Student: Which surface of the target, a DUF3892 domain-containing protein, does this nanobody cover?

Tutor: It covers a loop bearing aromatic side chains, the nearby strand at the start of the chain, and a short stretch near the C-terminus. All the structures and binding changes here are a model's predictions, not observations.

Student: The target sequence is: MMSYQITHIRLSSPATSSEHITHVRLSTGQEQTVADVVKSIDSKCEYFYTTYFESRVTVESVHPVGRPAYIRTKGNSLTRDNLLSLPRF

The starting nanobody is: QVQLVESGGGLVQAGGSLRLSCAASGSISDIFAMGWYRQAPGKERELVAAILVSNGDTYYADSVKGRFTISRDNAKNTVYLQMNSLKPEDTAVYYCAAKDLITLEIYWGQGTQVTVSS

Folding the sequences together gives this model.
């Protein structure tokens, strides 16, 4: 099982939603498009990030009807420490 | 390695104010979050306040919300905790903490005592 840490995000501007994430950067320095991330998650790769003092917050793919797939924090219980808090690149 | 040095603790009367400082040094380029924990005698260490380096977002425990303010200076190596309207219940050792974004390690200061007398 492959597990990847997202450290930075790029959003389409202006952005207030995880739907607007276009790219991620991993702890390895590798950059991926959100489409690549979704494909990897759908193929059972794990993606996670960290915020404040939590070590690991899981990322999930979302497949809305009639719109492009995107990524978000798995489960809304972690919205305070959400993906949008990561540094931009 | 990251070193954290706290200062600003002391004895203060209830209703008074103190300002804690925490200076970070060493391998600090990947520090993502900084914050303050406190531990009173016989109690578990609790997170009091935190700030994200990337965007300045803050977190406060309910017990201090509205009374304490965390901030980071323009040099980006020092965080402060302004503690106003202090209560005897705020008496504790306060620890600065910092988290590395890449390694996920948490670094701790040695602590500074805050004592609030009635």

I number each chain sequentially, without an antibody scheme, and compare each mutant with the incumbent, the best design so far. What about L to F at position 104? This CDR3 leucine rests against target T50.

Tutor: That is expected to hurt badly, and the mutant cannot be placed reliably on the target. A rigid ring may be too bulky for the space beside T50.

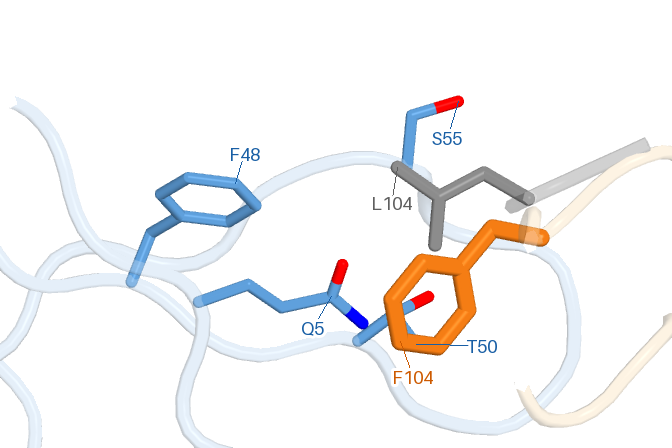
L to F at binder position 104, overlaid on the earlier pose near target Q5, F48, T50 and S55, with the old side chain gray, the new one orange and target residues blue. In every panel, a dashed line is a polar contact in that particular model; a bond that most other predictions lack is treated as absent in the text.

Student: And K to Q at position 99? This CDR3 lysine lies against target F53 and hydrogen-bonds to target T50 and the backbone of F53 and E54.

Tutor: Expect it to hurt a great deal. No dependable binding arrangement emerges. Glutamine can donate hydrogen bonds, but it is shorter and uncharged, so it probably cannot serve the loop as lysine does.

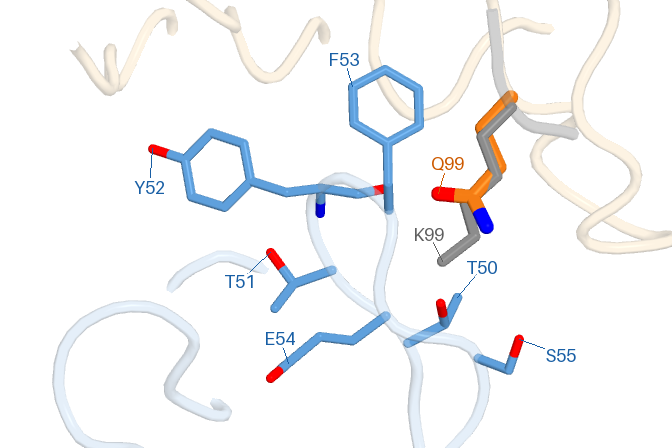
K to Q at binder position 99, overlaid on the earlier pose beside target T50 through S55.

Student: In CDR2, L52 leans on target Y52. What does L to R at position 52 do?

Tutor: It is expected to hurt severely, leaving the binder's placement uncertain. A long, charged side chain is plausibly a poor substitute for a compact hydrocarbon against the tyrosine ring.

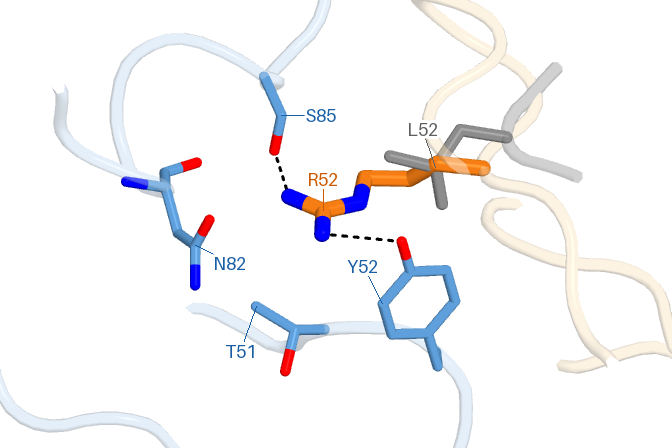
L to R at binder position 52, with target T51, Y52, N82 and S85.

Student: What about K to F at position 99, where the lysine touches target F53 and bonds to its loop?

Tutor: This should hurt heavily, and there is no trustworthy complex to inspect. Phenylalanine could in principle stack with F53, but its side chain makes no such hydrogen bonds, which is the likely cost.

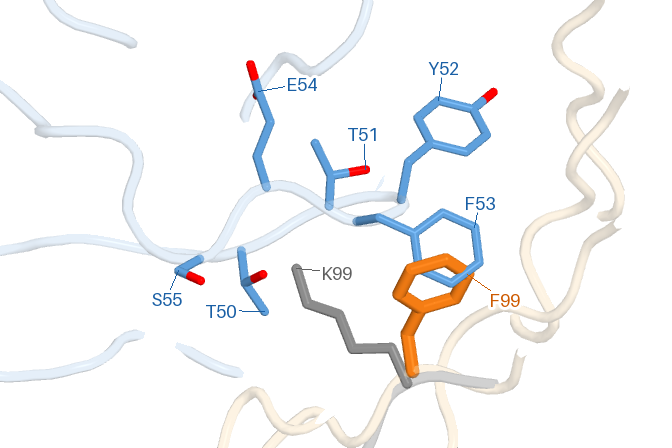
K to F at binder position 99, overlaid on the earlier pose beside target T50 through S55.

Student: Binder A97, at the base of CDR3, also contacts target F53. How does A to V at position 97 fare?

Tutor: It is expected to hurt a lot, with no settled fit. Binder Y37, L47, A50, K99 and I106 also surround that ring, so there may be no room for a branched side chain.

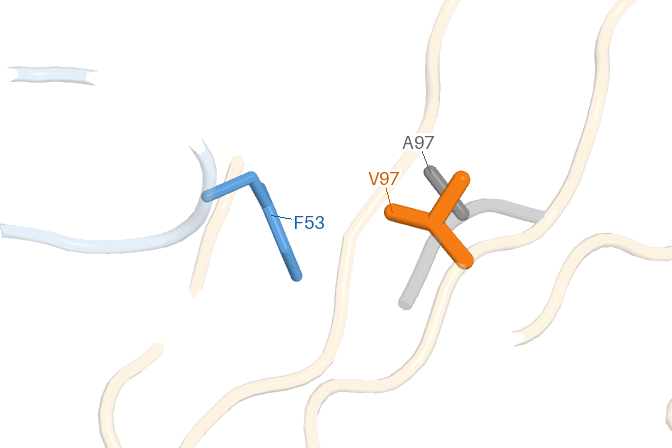
A to V at binder position 97, with target F53.

Student: Take G to P at position 35. This CDR1 glycine only grazes target F53.

Tutor: The prediction is that it hurts, and the model cannot position the binder with confidence. Proline restricts the backbone and removes its amide hydrogen, so it could distort the nanobody beneath F53.

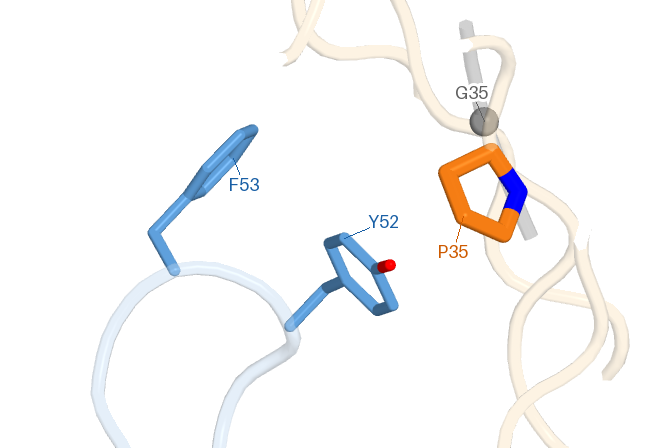
G to P at binder position 35, with target Y52 and F53.

Student: What of A to R at position 98, a CDR3 alanine in marginal contact with target F53?

Tutor: It is expected to hurt, and the binding geometry is unresolved. So faint a contact explains little, though a large residue might disturb the base of CDR3.

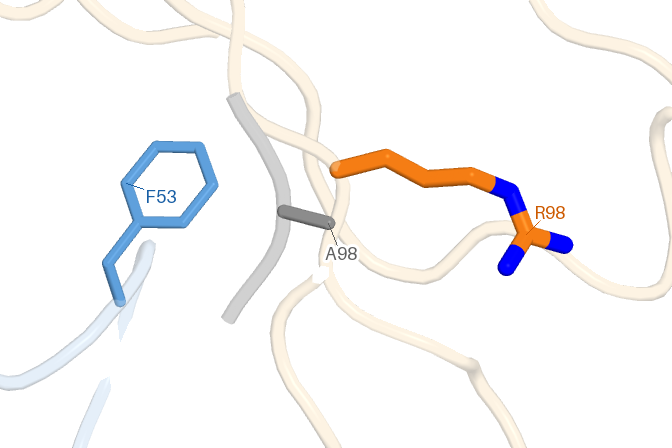
A to R at binder position 98, with target F53.

Student: Suppose we make L to Q at position 52, replacing the leucine against target Y52.

Tutor: That should hurt, though less than arginine, and again the placement is unreliable. Glutamine is nearer leucine's size, but its polar amide probably suits the ring less well.

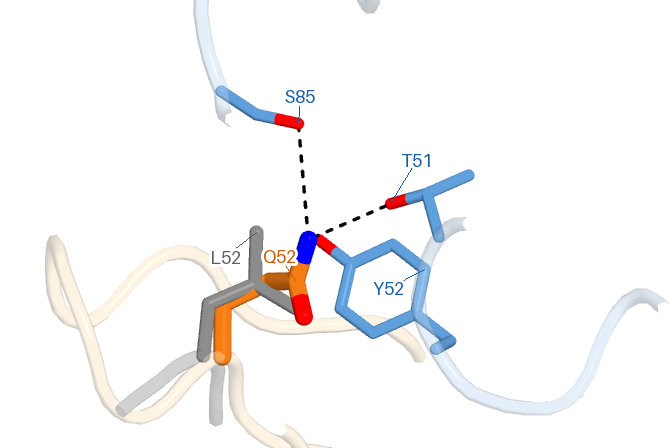
L to Q at binder position 52, with target T51, Y52 and S85.

Student: And A to W at position 98, where the alanine just brushes target F53?

Tutor: Tryptophan is expected to hurt, yielding no convincing complex. It and arginine differ chemically but are both large, which suggests that this position has little space.

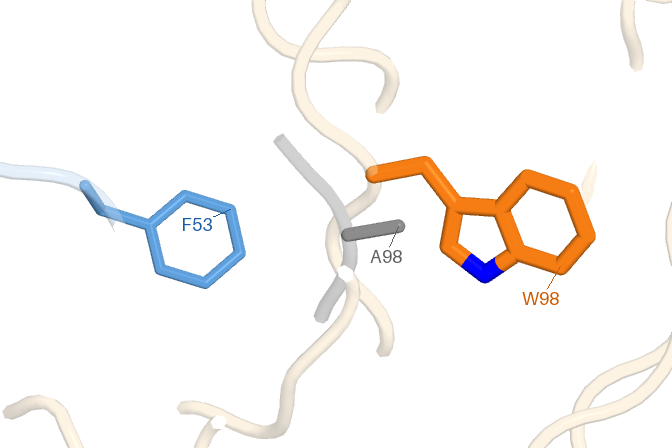
A to W at binder position 98, with target F53.

Student: CDR3's L101 sits against target T7 and P87, and its backbone hydrogen-bonds to target Q5. What happens with L to T at position 101?

Tutor: The mutation is expected to hurt greatly, and no firm pose is found. Threonine is shorter and branches right beside the backbone, so it may lack the shape to span T7 and P87.

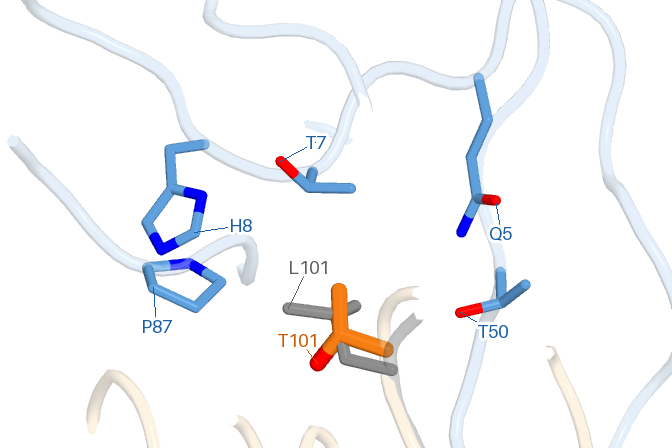
L to T at binder position 101, with target Q5, T7, H8, T50 and P87.

Student: How about K to V at position 99, replacing the lysine that flanks target F53 and bonds to target T50 and the loop backbone?

Tutor: It should hurt sharply, with the docking left in doubt. Valine has neither lysine's reach nor its charged tip, which glutamine and phenylalanine also seem unable to replace.

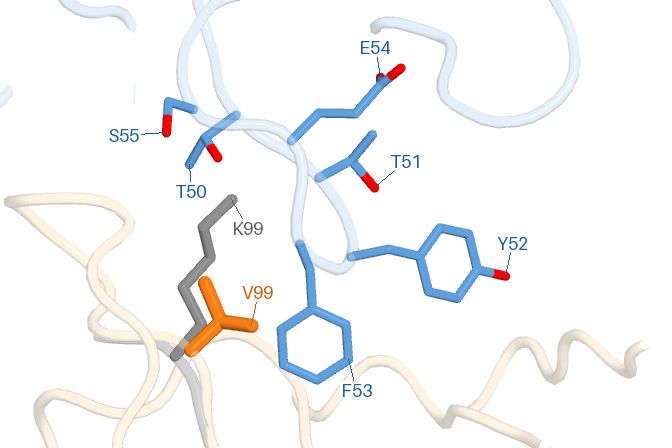
K to V at binder position 99, overlaid on the earlier pose beside target T50 through S55.

Student: Consider D to N at position 57. This CDR2 aspartate lightly touches target Y52 and S85.

Tutor: That is expected to help, and the mutant becomes the incumbent. The asparagine still skims Y52, while binder L104 gains contact with target Q5. Removing a negative charge at the rim while keeping the shape may be favorable, but the local contacts do not establish why.

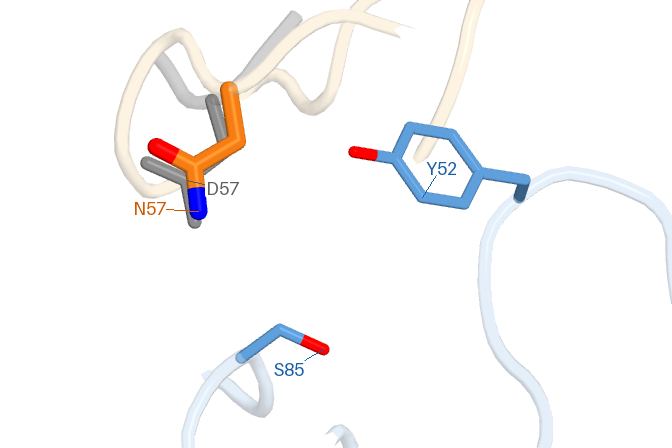
D to N at binder position 57, with target Y52 and S85.

Student: With N57 carried forward, what about L to I at position 52, the leucine resting on target Y52?

Tutor: Expect it to hurt badly, with no credible placement. Isoleucine matches leucine in size and greasiness but branches closer to the backbone. Taken with arginine and glutamine, this suggests that the site needs leucine's shape as well as its hydrophobicity.

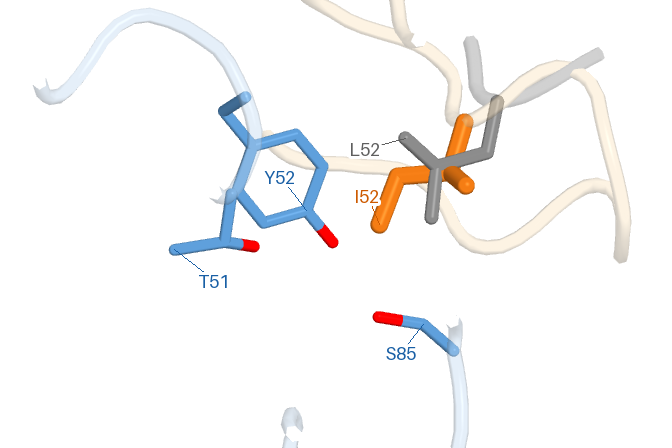
L to I at binder position 52, with target T51, Y52 and S85.

Student: CDR1's A33 also touches target Y52. What does A to Y at position 33 bring?

Tutor: It is expected to make essentially no difference, so the incumbent stays. The tyrosine still contacts Y52. Binder Y59 gains target F53, binder I102 reaches target S27, and binder K99 bonds to the backbone of target T51. However, binder F32 loses target L86, and binder Y37 and A50 lose F53. The gains and losses seem to cancel.

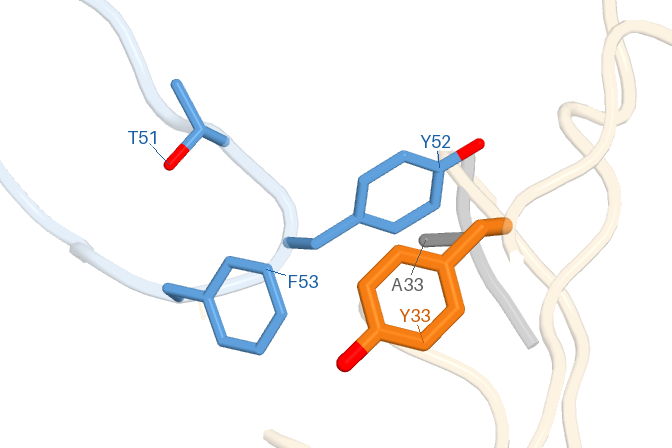
A to Y at binder position 33, with target T51, Y52 and F53.

Student: What about K to V at position 99 in the N57 background? Here the lysine lies against target T50 and F53, and hydrogen-bonds to T50 and the backbone of F53 and E54.

Tutor: Once more it is expected to hurt severely, and the complex is poorly defined. N57 apparently cannot make up for the loss of lysine's reach and hydrogen bonds.

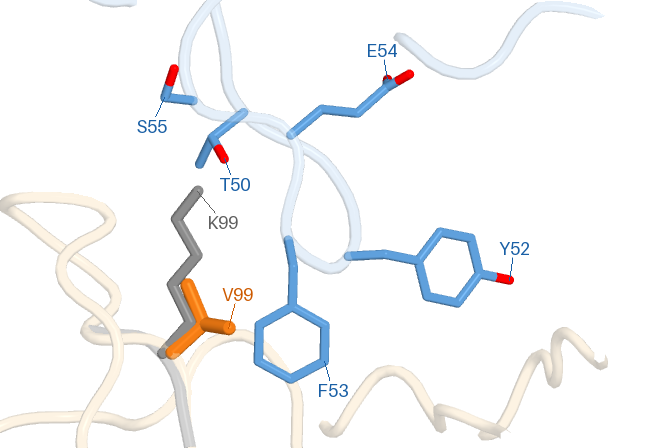
K to V at binder position 99, overlaid on the earlier pose beside target T50, Y52, F53, E54 and S55.

Student: And I to T at position 28? This CDR1 isoleucine has no persistent contact with the target.

Tutor: It is expected to help greatly, making this mutant the incumbent. The threonine has no lasting target contact either, but binder F32 now also touches target S85. A smaller, more polar residue might let CDR1 settle differently, although the contacts do not account for so large an effect.

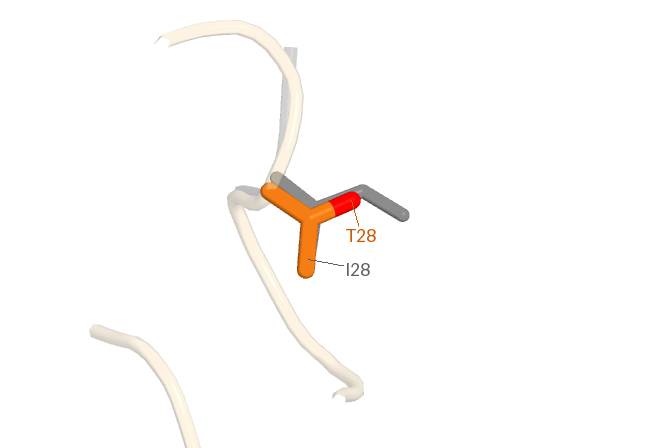
I to T at binder position 28, with no target residue close enough to be drawn.

Student: Keeping T28 and N57, take L to I at position 101. The leucine contacts target T7 and P87, with a backbone bond to target Q5.

Tutor: This should hurt a great deal. Isoleucine keeps all those contacts, but binder K99 loses a hydrogen bond that it makes to target S55 in the incumbent, and comes to rest against target T50. Isoleucine and threonine both branch beside the backbone, which may shift CDR3. Keeping the same neighbors does not ensure the same fit.

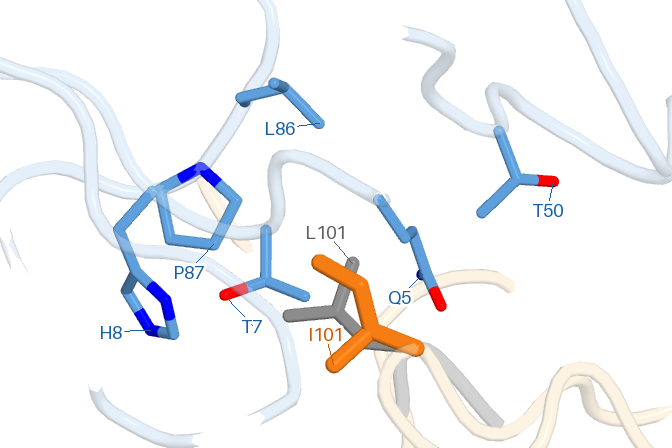
L to I at binder position 101, with target Q5, T7, H8, T50, L86 and P87.

Student: What about L to G at position 104, where the leucine now touches target Q5 and T50?

Tutor: Glycine is expected to hurt heavily, and the binder finds no secure position. It removes the side chain and probably loosens the loop. Since phenylalanine also fares badly, a medium-sized hydrophobic residue seems to fit best.

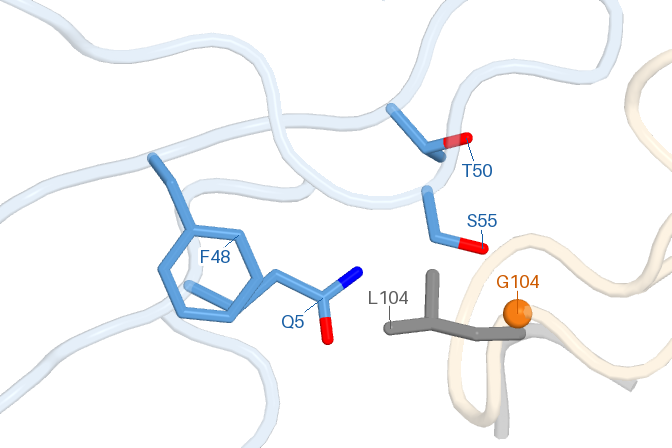
L to G at binder position 104, overlaid on the earlier pose near target Q5, F48, T50 and S55.

Student: CDR3's I106 lies against target F53. How does I to L at position 106 fare?

Tutor: It is expected to hurt. Leucine still touches F53, so the contacts do not explain the loss. Perhaps isoleucine's branching fits the ring or supports the backbone better.

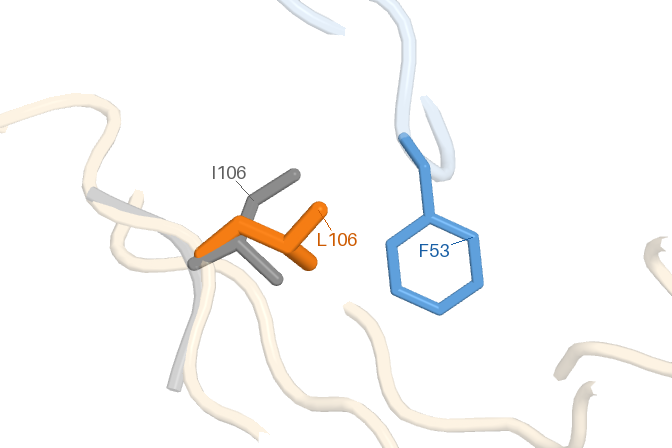
I to L at binder position 106, with target F53.

Student: Which design comes out best overall?

Tutor: The one carrying D to N at position 57 and I to T at position 28. It is predicted to bind far better than the start, with moderate confidence in its interface.

Its sequence is: QVQLVESGGGLVQAGGSLRLSCAASGSTSDIFAMGWYRQAPGKERELVAAILVSNGNTYYADSVKGRFTISRDNAKNTVYLQMNSLKPEDTAVYYCAAKDLITLEIYWGQGTQVTVSS

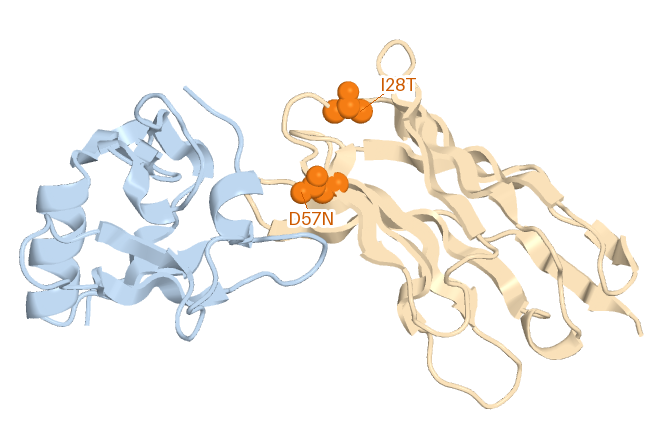
The whole final complex, target pale blue and binder pale orange, with the side chains that differ from the start as orange spheres.

Student: So what does this target want from a binder?

Tutor: The predictions favor a close fit around target Y52 and F53. Binder A33, A50, L52 and Y59 surround Y52, which also hydrogen-bonds to the backbone of binder T58. Binder Y37, L47, A50, A97, K99 and I106 enclose F53. Here they favor leucine at 52, isoleucine at 106 and small residues at 35, 97 and 98, while 33 tolerates tyrosine without gain.

They also favor a long, positively charged lysine at binder position 99, which in the final model bonds to target S55. Leucines suit 101, against target T7 and P87, and 104, against target Q5 and T50. Binder F32 covers target T50 and S85 through P87, while binder S54 and N55 hydrogen-bond to S85, though no mutant tests these positions.

The predicted gains come from the periphery, with neutral asparagine at binder position 57 and polar threonine at 28. The predictions argue against replacing the lysine, adding bulk at the base of CDR3, putting proline at 35, or treating leucine and isoleucine as interchangeable.